# Nanobody design against an Acidobacteriota DinB-like domain-containing protein

Target sequence: MTEPILERIKNIEEKMVMVAEDFPDDLYALYATYRPKGNEDVRTAAETLLHVAGVNRRMGFNPSTKRQKDALFAAGRVPNSMTIAYVSKQDTVAKVKESFAAVRKAIQDNPDPENPEGWLYVIAHSSEHFGNLVTYYRENGLAPPTSRQ

Starting nanobody, numbered sequentially along the chain: QVQLVESGGSLVQPGGSLRLSCAASGRTSGINIMGWFRQAPGKEREFVAAIFVRSDTINYADSAKGRFTLSRDNTKNTVYLQMNSLKPDDTAVYYCAAVRLRYSRKRNSYTIYWGQGTQVTVSS

Predicted structure:
């Protein structure tokens, strides 16, 4: 049941990690401040990566009931907020990697879930934001790393 | 090569105004981002404002919004930072930065050029 889910998690993880690692450190400061059209309601690329990591932290345990979700939250395994503040490129890369590793471990630890809804959400949510990141590349005259041969 | 020359840094009183300029010269084709950073003594360099030339988008740091205006002379590769309502906290060396980006199906190329900096001092 979970093998196709784990494969899709690994696929989107690879894409998100490639983006997180792609920019040189000094360009990363500019990348951390760029917003399409200067719109404050739109995340920077760095904020988008950290938002993906935050959602992974919350949904990656795949709680199947409200009671399970509340228990994970109370135990400190699910953050109160999915917002993770930008610190540095190295920190952003580490948090993206750790968040996907936690999802993969949760799948491996529970290979026959009653409901994989949390993991399906991780796949869908990460894929939506990967599309946003592709647009940030193209808007600035760059190819995303997944389009390079 | 691209050279960046900043000018306009000065001593001003709180509440005053300054206009910084940055002229890019040399091989300026392919410059996609121009902007300003600043560094106060003992602090890390921080973003102030940048223009993203292809999208014509200007972004400001929170500390600059409402007080600073970035503009660009499209014909001369010159950017300006109009700084109004200056505060002692704005005291720093202001650096112009330009980023050359090059699209490739195989690899993006980046070159970042920094100016030498211009001192802005806002005395209380």

All structures and outcomes here were computed from predicted complexes, not measured.

## 1. S104G and R105A

This mutant was predicted to bind less favorably than the starting design, which remained the incumbent. In CDR3, S104 had grazed target R148, and R105 had formed a backbone hydrogen bond with target Q149. The mutant could not be placed reliably, though glycine may have loosened the loop.

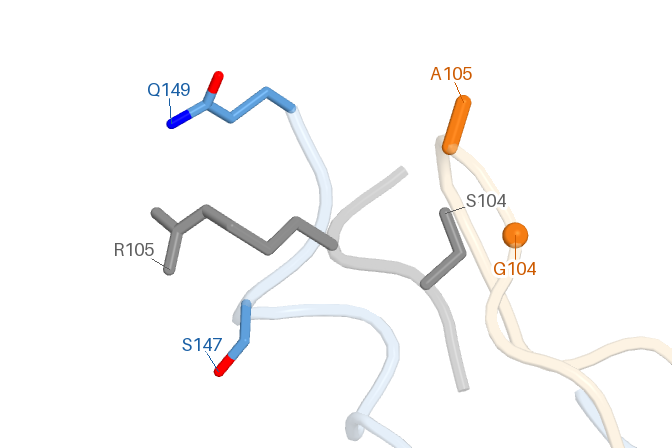
S104G and R105A overlaid on the earlier pose near target S147 and Q149, with old side chains gray, new ones orange and target residues blue. Throughout, dashed lines are the polar contacts of just the one model drawn; the description keeps to bonds found in a majority of the models.

## 2. T57I, R105H and I112L

The predicted effect on binding was unfavorable. T57 in CDR2 had rested against target Y34 and K37 and hydrogen-bonded to the K37 backbone, while I112 in CDR3 had met target L27. Isoleucine removed the hydroxyl at 57, but with R105 also replaced and no dependable model, the cause stayed open.

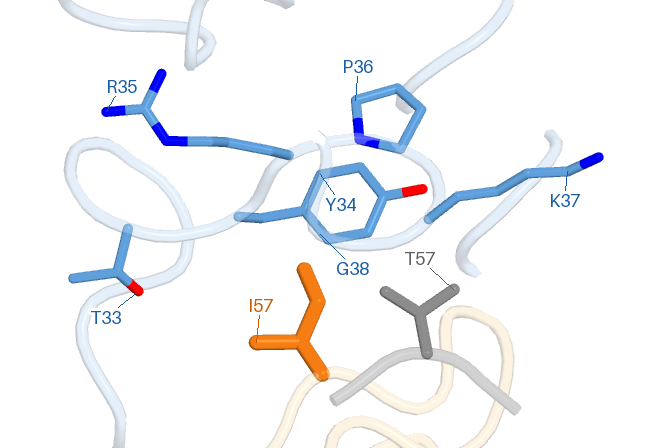
T57I beside target Y34 and K37.

## 3. N59Y and N108R

When these changes were modeled, the complex was destabilized. Both asparagines had hydrogen-bonded to target backbone, N59 (CDR2) at R35 and N108 (CDR3) at A143. The new arrangement was uncertain, but larger side chains may not have suited such close polar contacts.

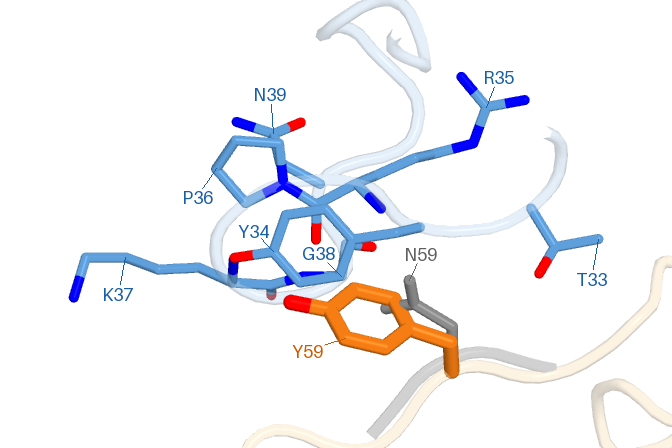
N59Y overlaid on the earlier pose near target Y34 and R35.

## 4. N108D and I112F

This pair probably impaired binding, according to the prediction, and gave no trustworthy pose. Aspartate cannot donate a hydrogen bond as N108 may have done to target A143. Phenylalanine could also have crowded target L27, where I112 had sat.

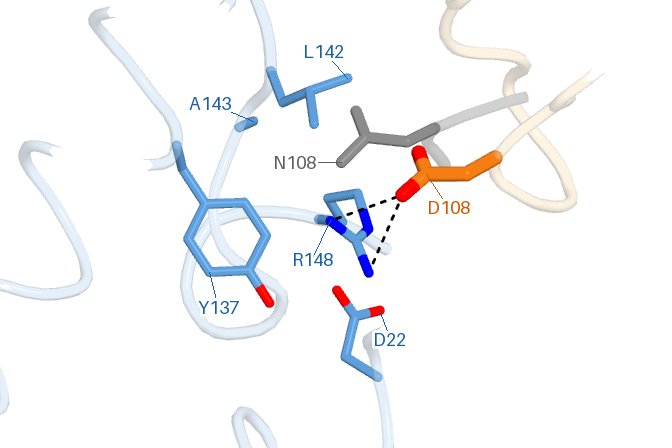
N108D near target A143 and R148.

## 5. T57E and N108E

Introducing two glutamates lowered the predicted affinity and left the binder's placement unresolved. T57 had lain against target K37 and N108 against target R148, so the new charges looked complementary. Both original residues had also bonded to target backbone, which may have mattered more.

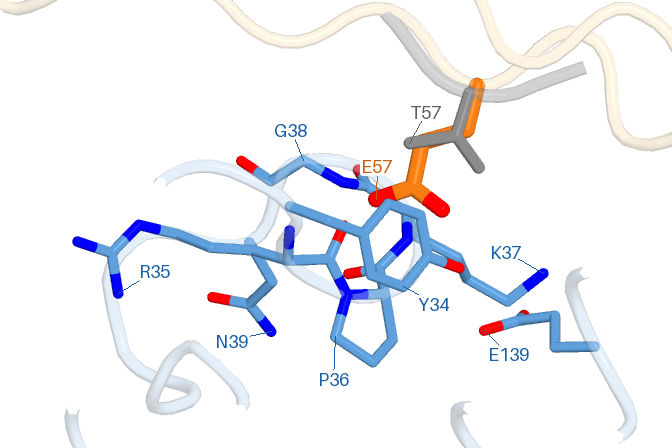
T57E overlaid on the earlier pose near target Y34 and K37.

## 6. L101M and R105D

After these changes, the computed affinity was lower. L101 in CDR3 had made a hydrophobic contact with target L142. Methionine is more flexible and aspartate reversed the charge at 105, but the model was too uncertain to implicate either.

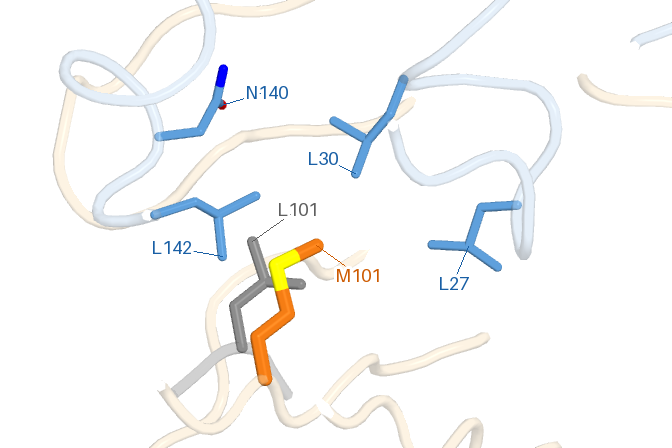
L101M near target L142.

## 7. R54K, Y103S and I112L

This mutant was predicted to bind more favorably and became the incumbent. In CDR2, R54 had touched target G141, whereas K54 met target N140. In CDR3, Y103 had lain on target L142 and A143, which the smaller serine only brushed. L112 kept the contact with target L27 and added D26, and binder S55 gained a hydrogen bond to target Y34.

Removing the bulky ring may have let the binder settle differently, though no change was isolated. I112L had also been part of the less favorable mutant 2.

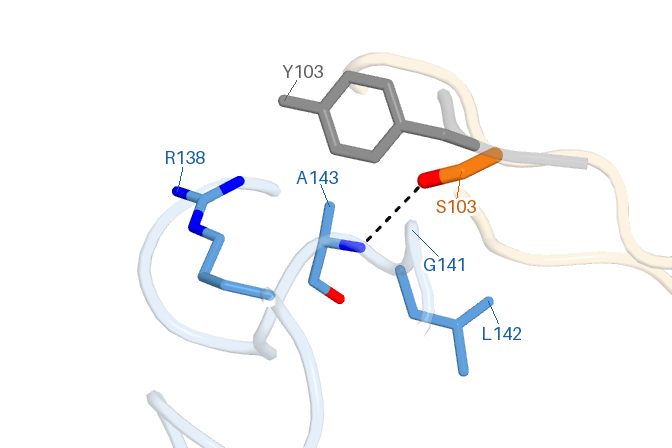
Y103S near target G141, L142 and A143.

## 8. S55H and T57P

The predicted effect was strongly unfavorable, with no reliable pose. S55 in CDR2 had hydrogen-bonded to target Y34, N140 and the E139 backbone. Histidine added bulk there, while proline removed T57's hydroxyl and backbone NH beside target K37. Either could have disturbed the loop.

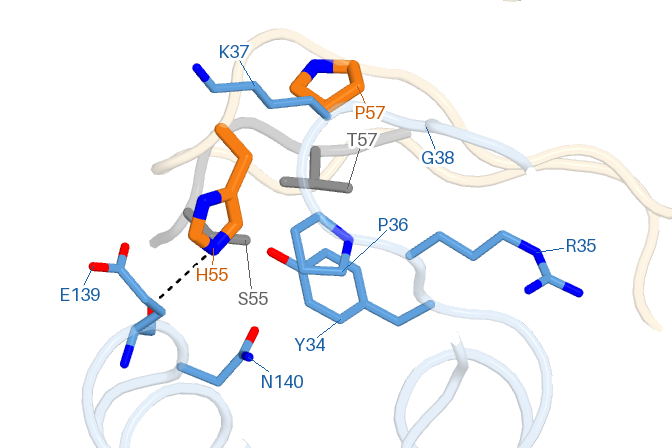
S55H and T57P near target Y34, K37, E139 and N140.

## 9. F52D, S55R and I58Y

When these CDR2 changes were modeled, the complex was greatly destabilized and its geometry became uncertain. F52 had covered target L30 and Y34, a largely nonpolar surface likely to suit aspartate poorly. Arginine replaced the compact, hydrogen-bonding S55, while I58 had only skimmed target G38.

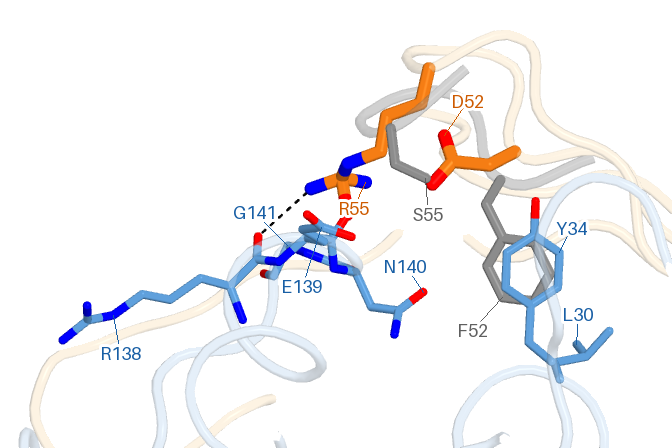
F52D and S55R near target L30, Y34 and E139.

## 10. R107T and Y110F

This CDR3 pair was predicted to improve binding and was carried forward. Y110 had contacted target P24 and L27, whereas F110 lay among target F23, L27, Y31 and L142. Dropping the hydroxyl plausibly suited this hydrophobic patch. Position 107 stayed peripheral, near target R148.

Elsewhere, binder N32 gained a hydrogen bond to target Y31. Binder F47 lost contact with target T33, and T57 lost its bond to the target K37 backbone.

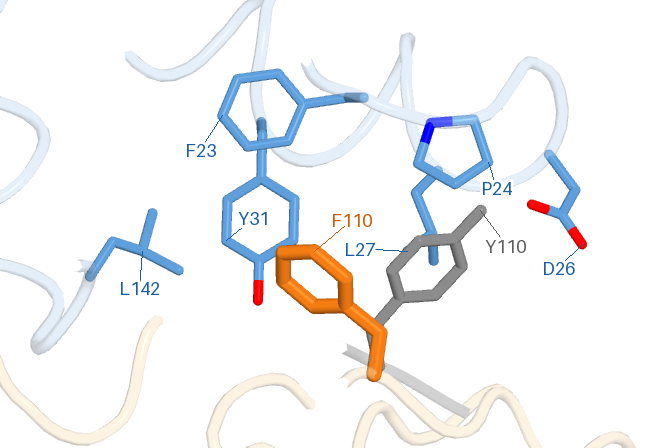
Y110F among target F23, L27, Y31 and L142.

## 11. T57Y and N108I

Introducing these changes sharply lowered the predicted affinity. N108 had touched target L142 and bonded to the A143 backbone, which an isoleucine side chain cannot do. Tyrosine may have been too large for T57's place beside target Y34 and K37. No credible pose emerged to check either idea.

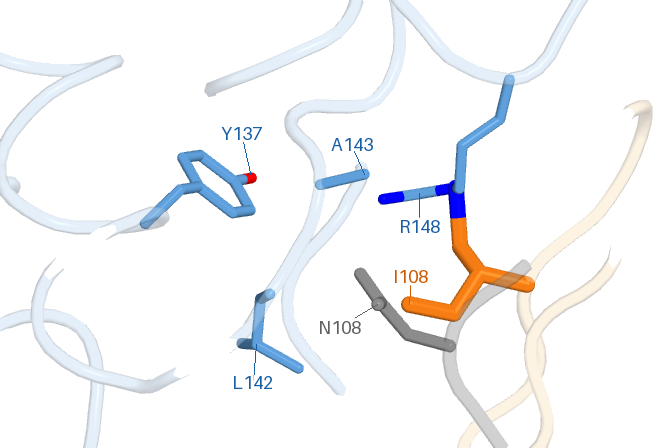
N108I near target L142 and A143.

## 12. S55H and F110L

After these changes, the computed affinity was much lower. H55 kept the hydrogen bond to target Y34 and the contact with E139, and bonded to the E139 backbone. L110 still touched target F23 and L27 but no longer reached Y31 or L142. That pointed to the lost ring, although S55H had also appeared in the much less favorable mutant 8 and could not be cleared.

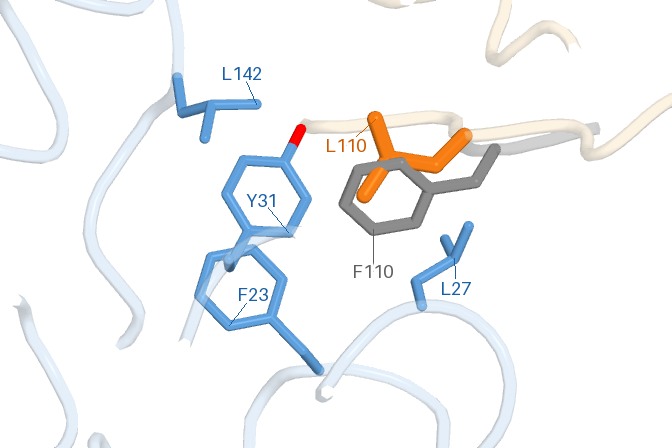
F110L near target F23, L27, Y31 and L142.

## 13. I33V and T107R

This mutant was computed to bind more favorably and replaced the incumbent. V33 in CDR1 touched target L30 and Y31, just as isoleucine had, and the restored R107 only grazed target R148. Binder T57 gained a hydrogen bond to target Y34. The smaller valine may have eased the fit, but the changed residues' own contacts did not explain the gain.

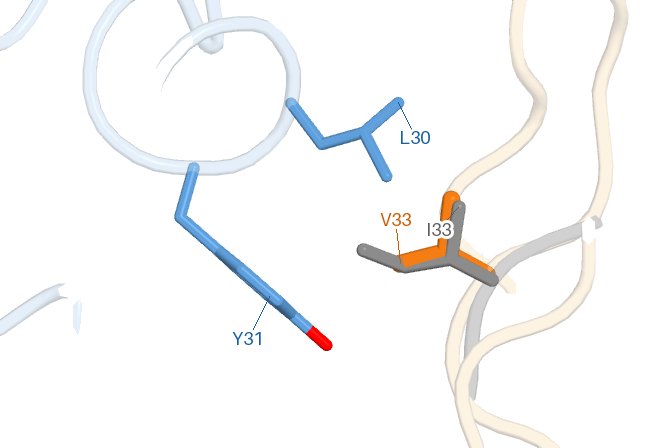
I33V against target L30 and Y31.

## 14. N32Q and F52L

The predicted effect was strongly unfavorable. N32 in CDR1 had hydrogen-bonded to target Y31 and the N140 backbone, and F52 had spanned target L30, Y31, Y34 and N140. With no convincing pose, it could only be inferred that the longer amide or the missing ring spoiled a close fit.

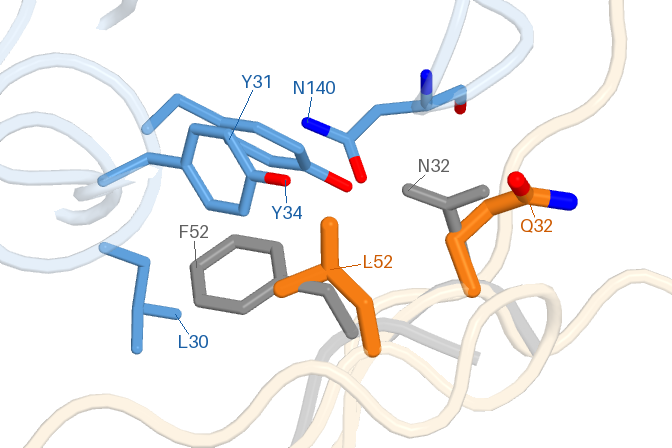
N32Q and F52L overlaid on the earlier pose near target L30, Y31, Y34 and N140.

## 15. T57W, R105W and N108H

When these changes were modeled, the complex was greatly destabilized and could not be resolved reliably. The rings displaced T57, which had bonded to target Y34, and N108, which had bonded to the target A143 backbone. R105 had by then only skirted target A143, S147 and R148, so the other two seemed likelier causes.

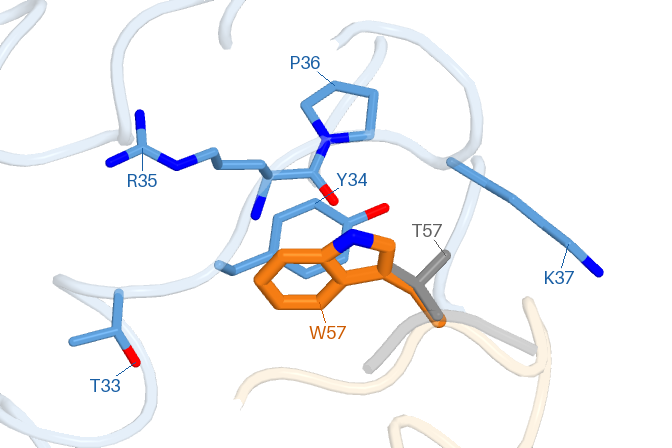
T57W near target Y34 and K37.

## 16. V33Q, V99H and K106I

This mutant probably impaired binding severely, by the prediction, and had no dependable pose. V33 had met target L30 and Y31, and V99 in CDR3 had met target L27 and Y31. Larger polar side chains likely fitted that surface poorly. K106 had made only marginal contact with target R148.

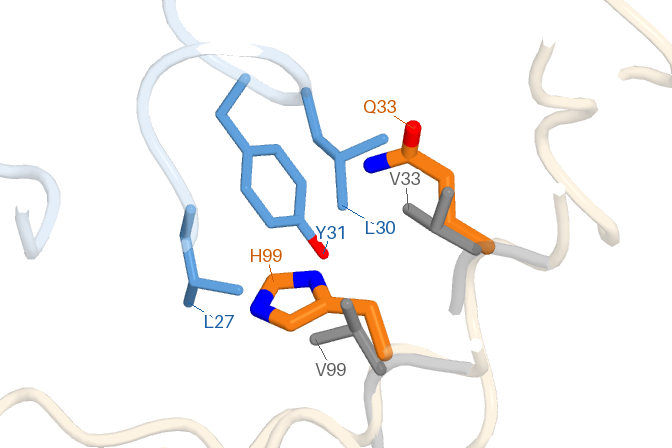
V33Q and V99H overlaid on the earlier pose near target L27, L30 and Y31.

## Final design

Mutant 13 was the best overall, carrying I33V, R54K, Y103S, Y110F and I112L. It was predicted to bind far better than the starting design, with a confidently modeled interface.

Final sequence: QVQLVESGGSLVQPGGSLRLSCAASGRTSGINVMGWFRQAPGKEREFVAAIFVKSDTINYADSAKGRFTLSRDNTKNTVYLQMNSLKPDDTAVYYCAAVRLRSSRKRNSFTLYWGQGTQVTVSS

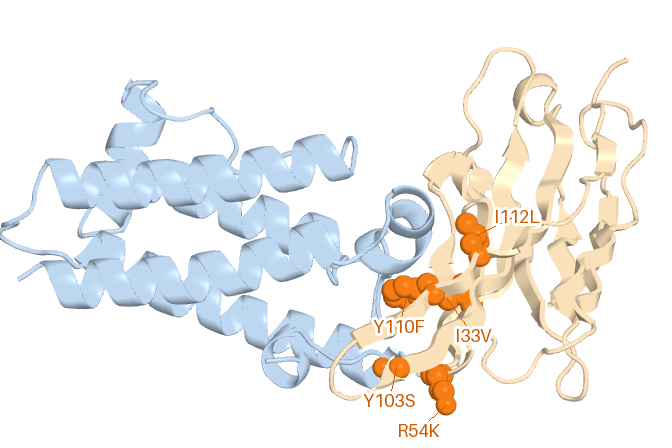
The final complex, with the target pale blue, the binder pale orange and side chains differing from the start as orange spheres.

## What the target wanted

The predictions favored nonpolar cover for target F23, L27, L30, Y31 and L142. The binder supplied phenylalanines at 52 and 110, compact valines at 33 and 99, leucines at 101 and 112, and framework F37 and F47 against target L30.

Around that patch, they favored small polar side chains. Binder N32 bonded to target Y31 and N140, S55 and T57 to target Y34, N59 to the target R35 backbone, and S103 and N108 to the target A143 backbone.

The changes to avoid appeared to be replacing the rings at 52 or 110, putting larger polar groups at 33 and 99, and adding bulk or charge at 55, 57, 59 or 108. Every mutant combined several changes, so these preferences for individual positions remained inferences.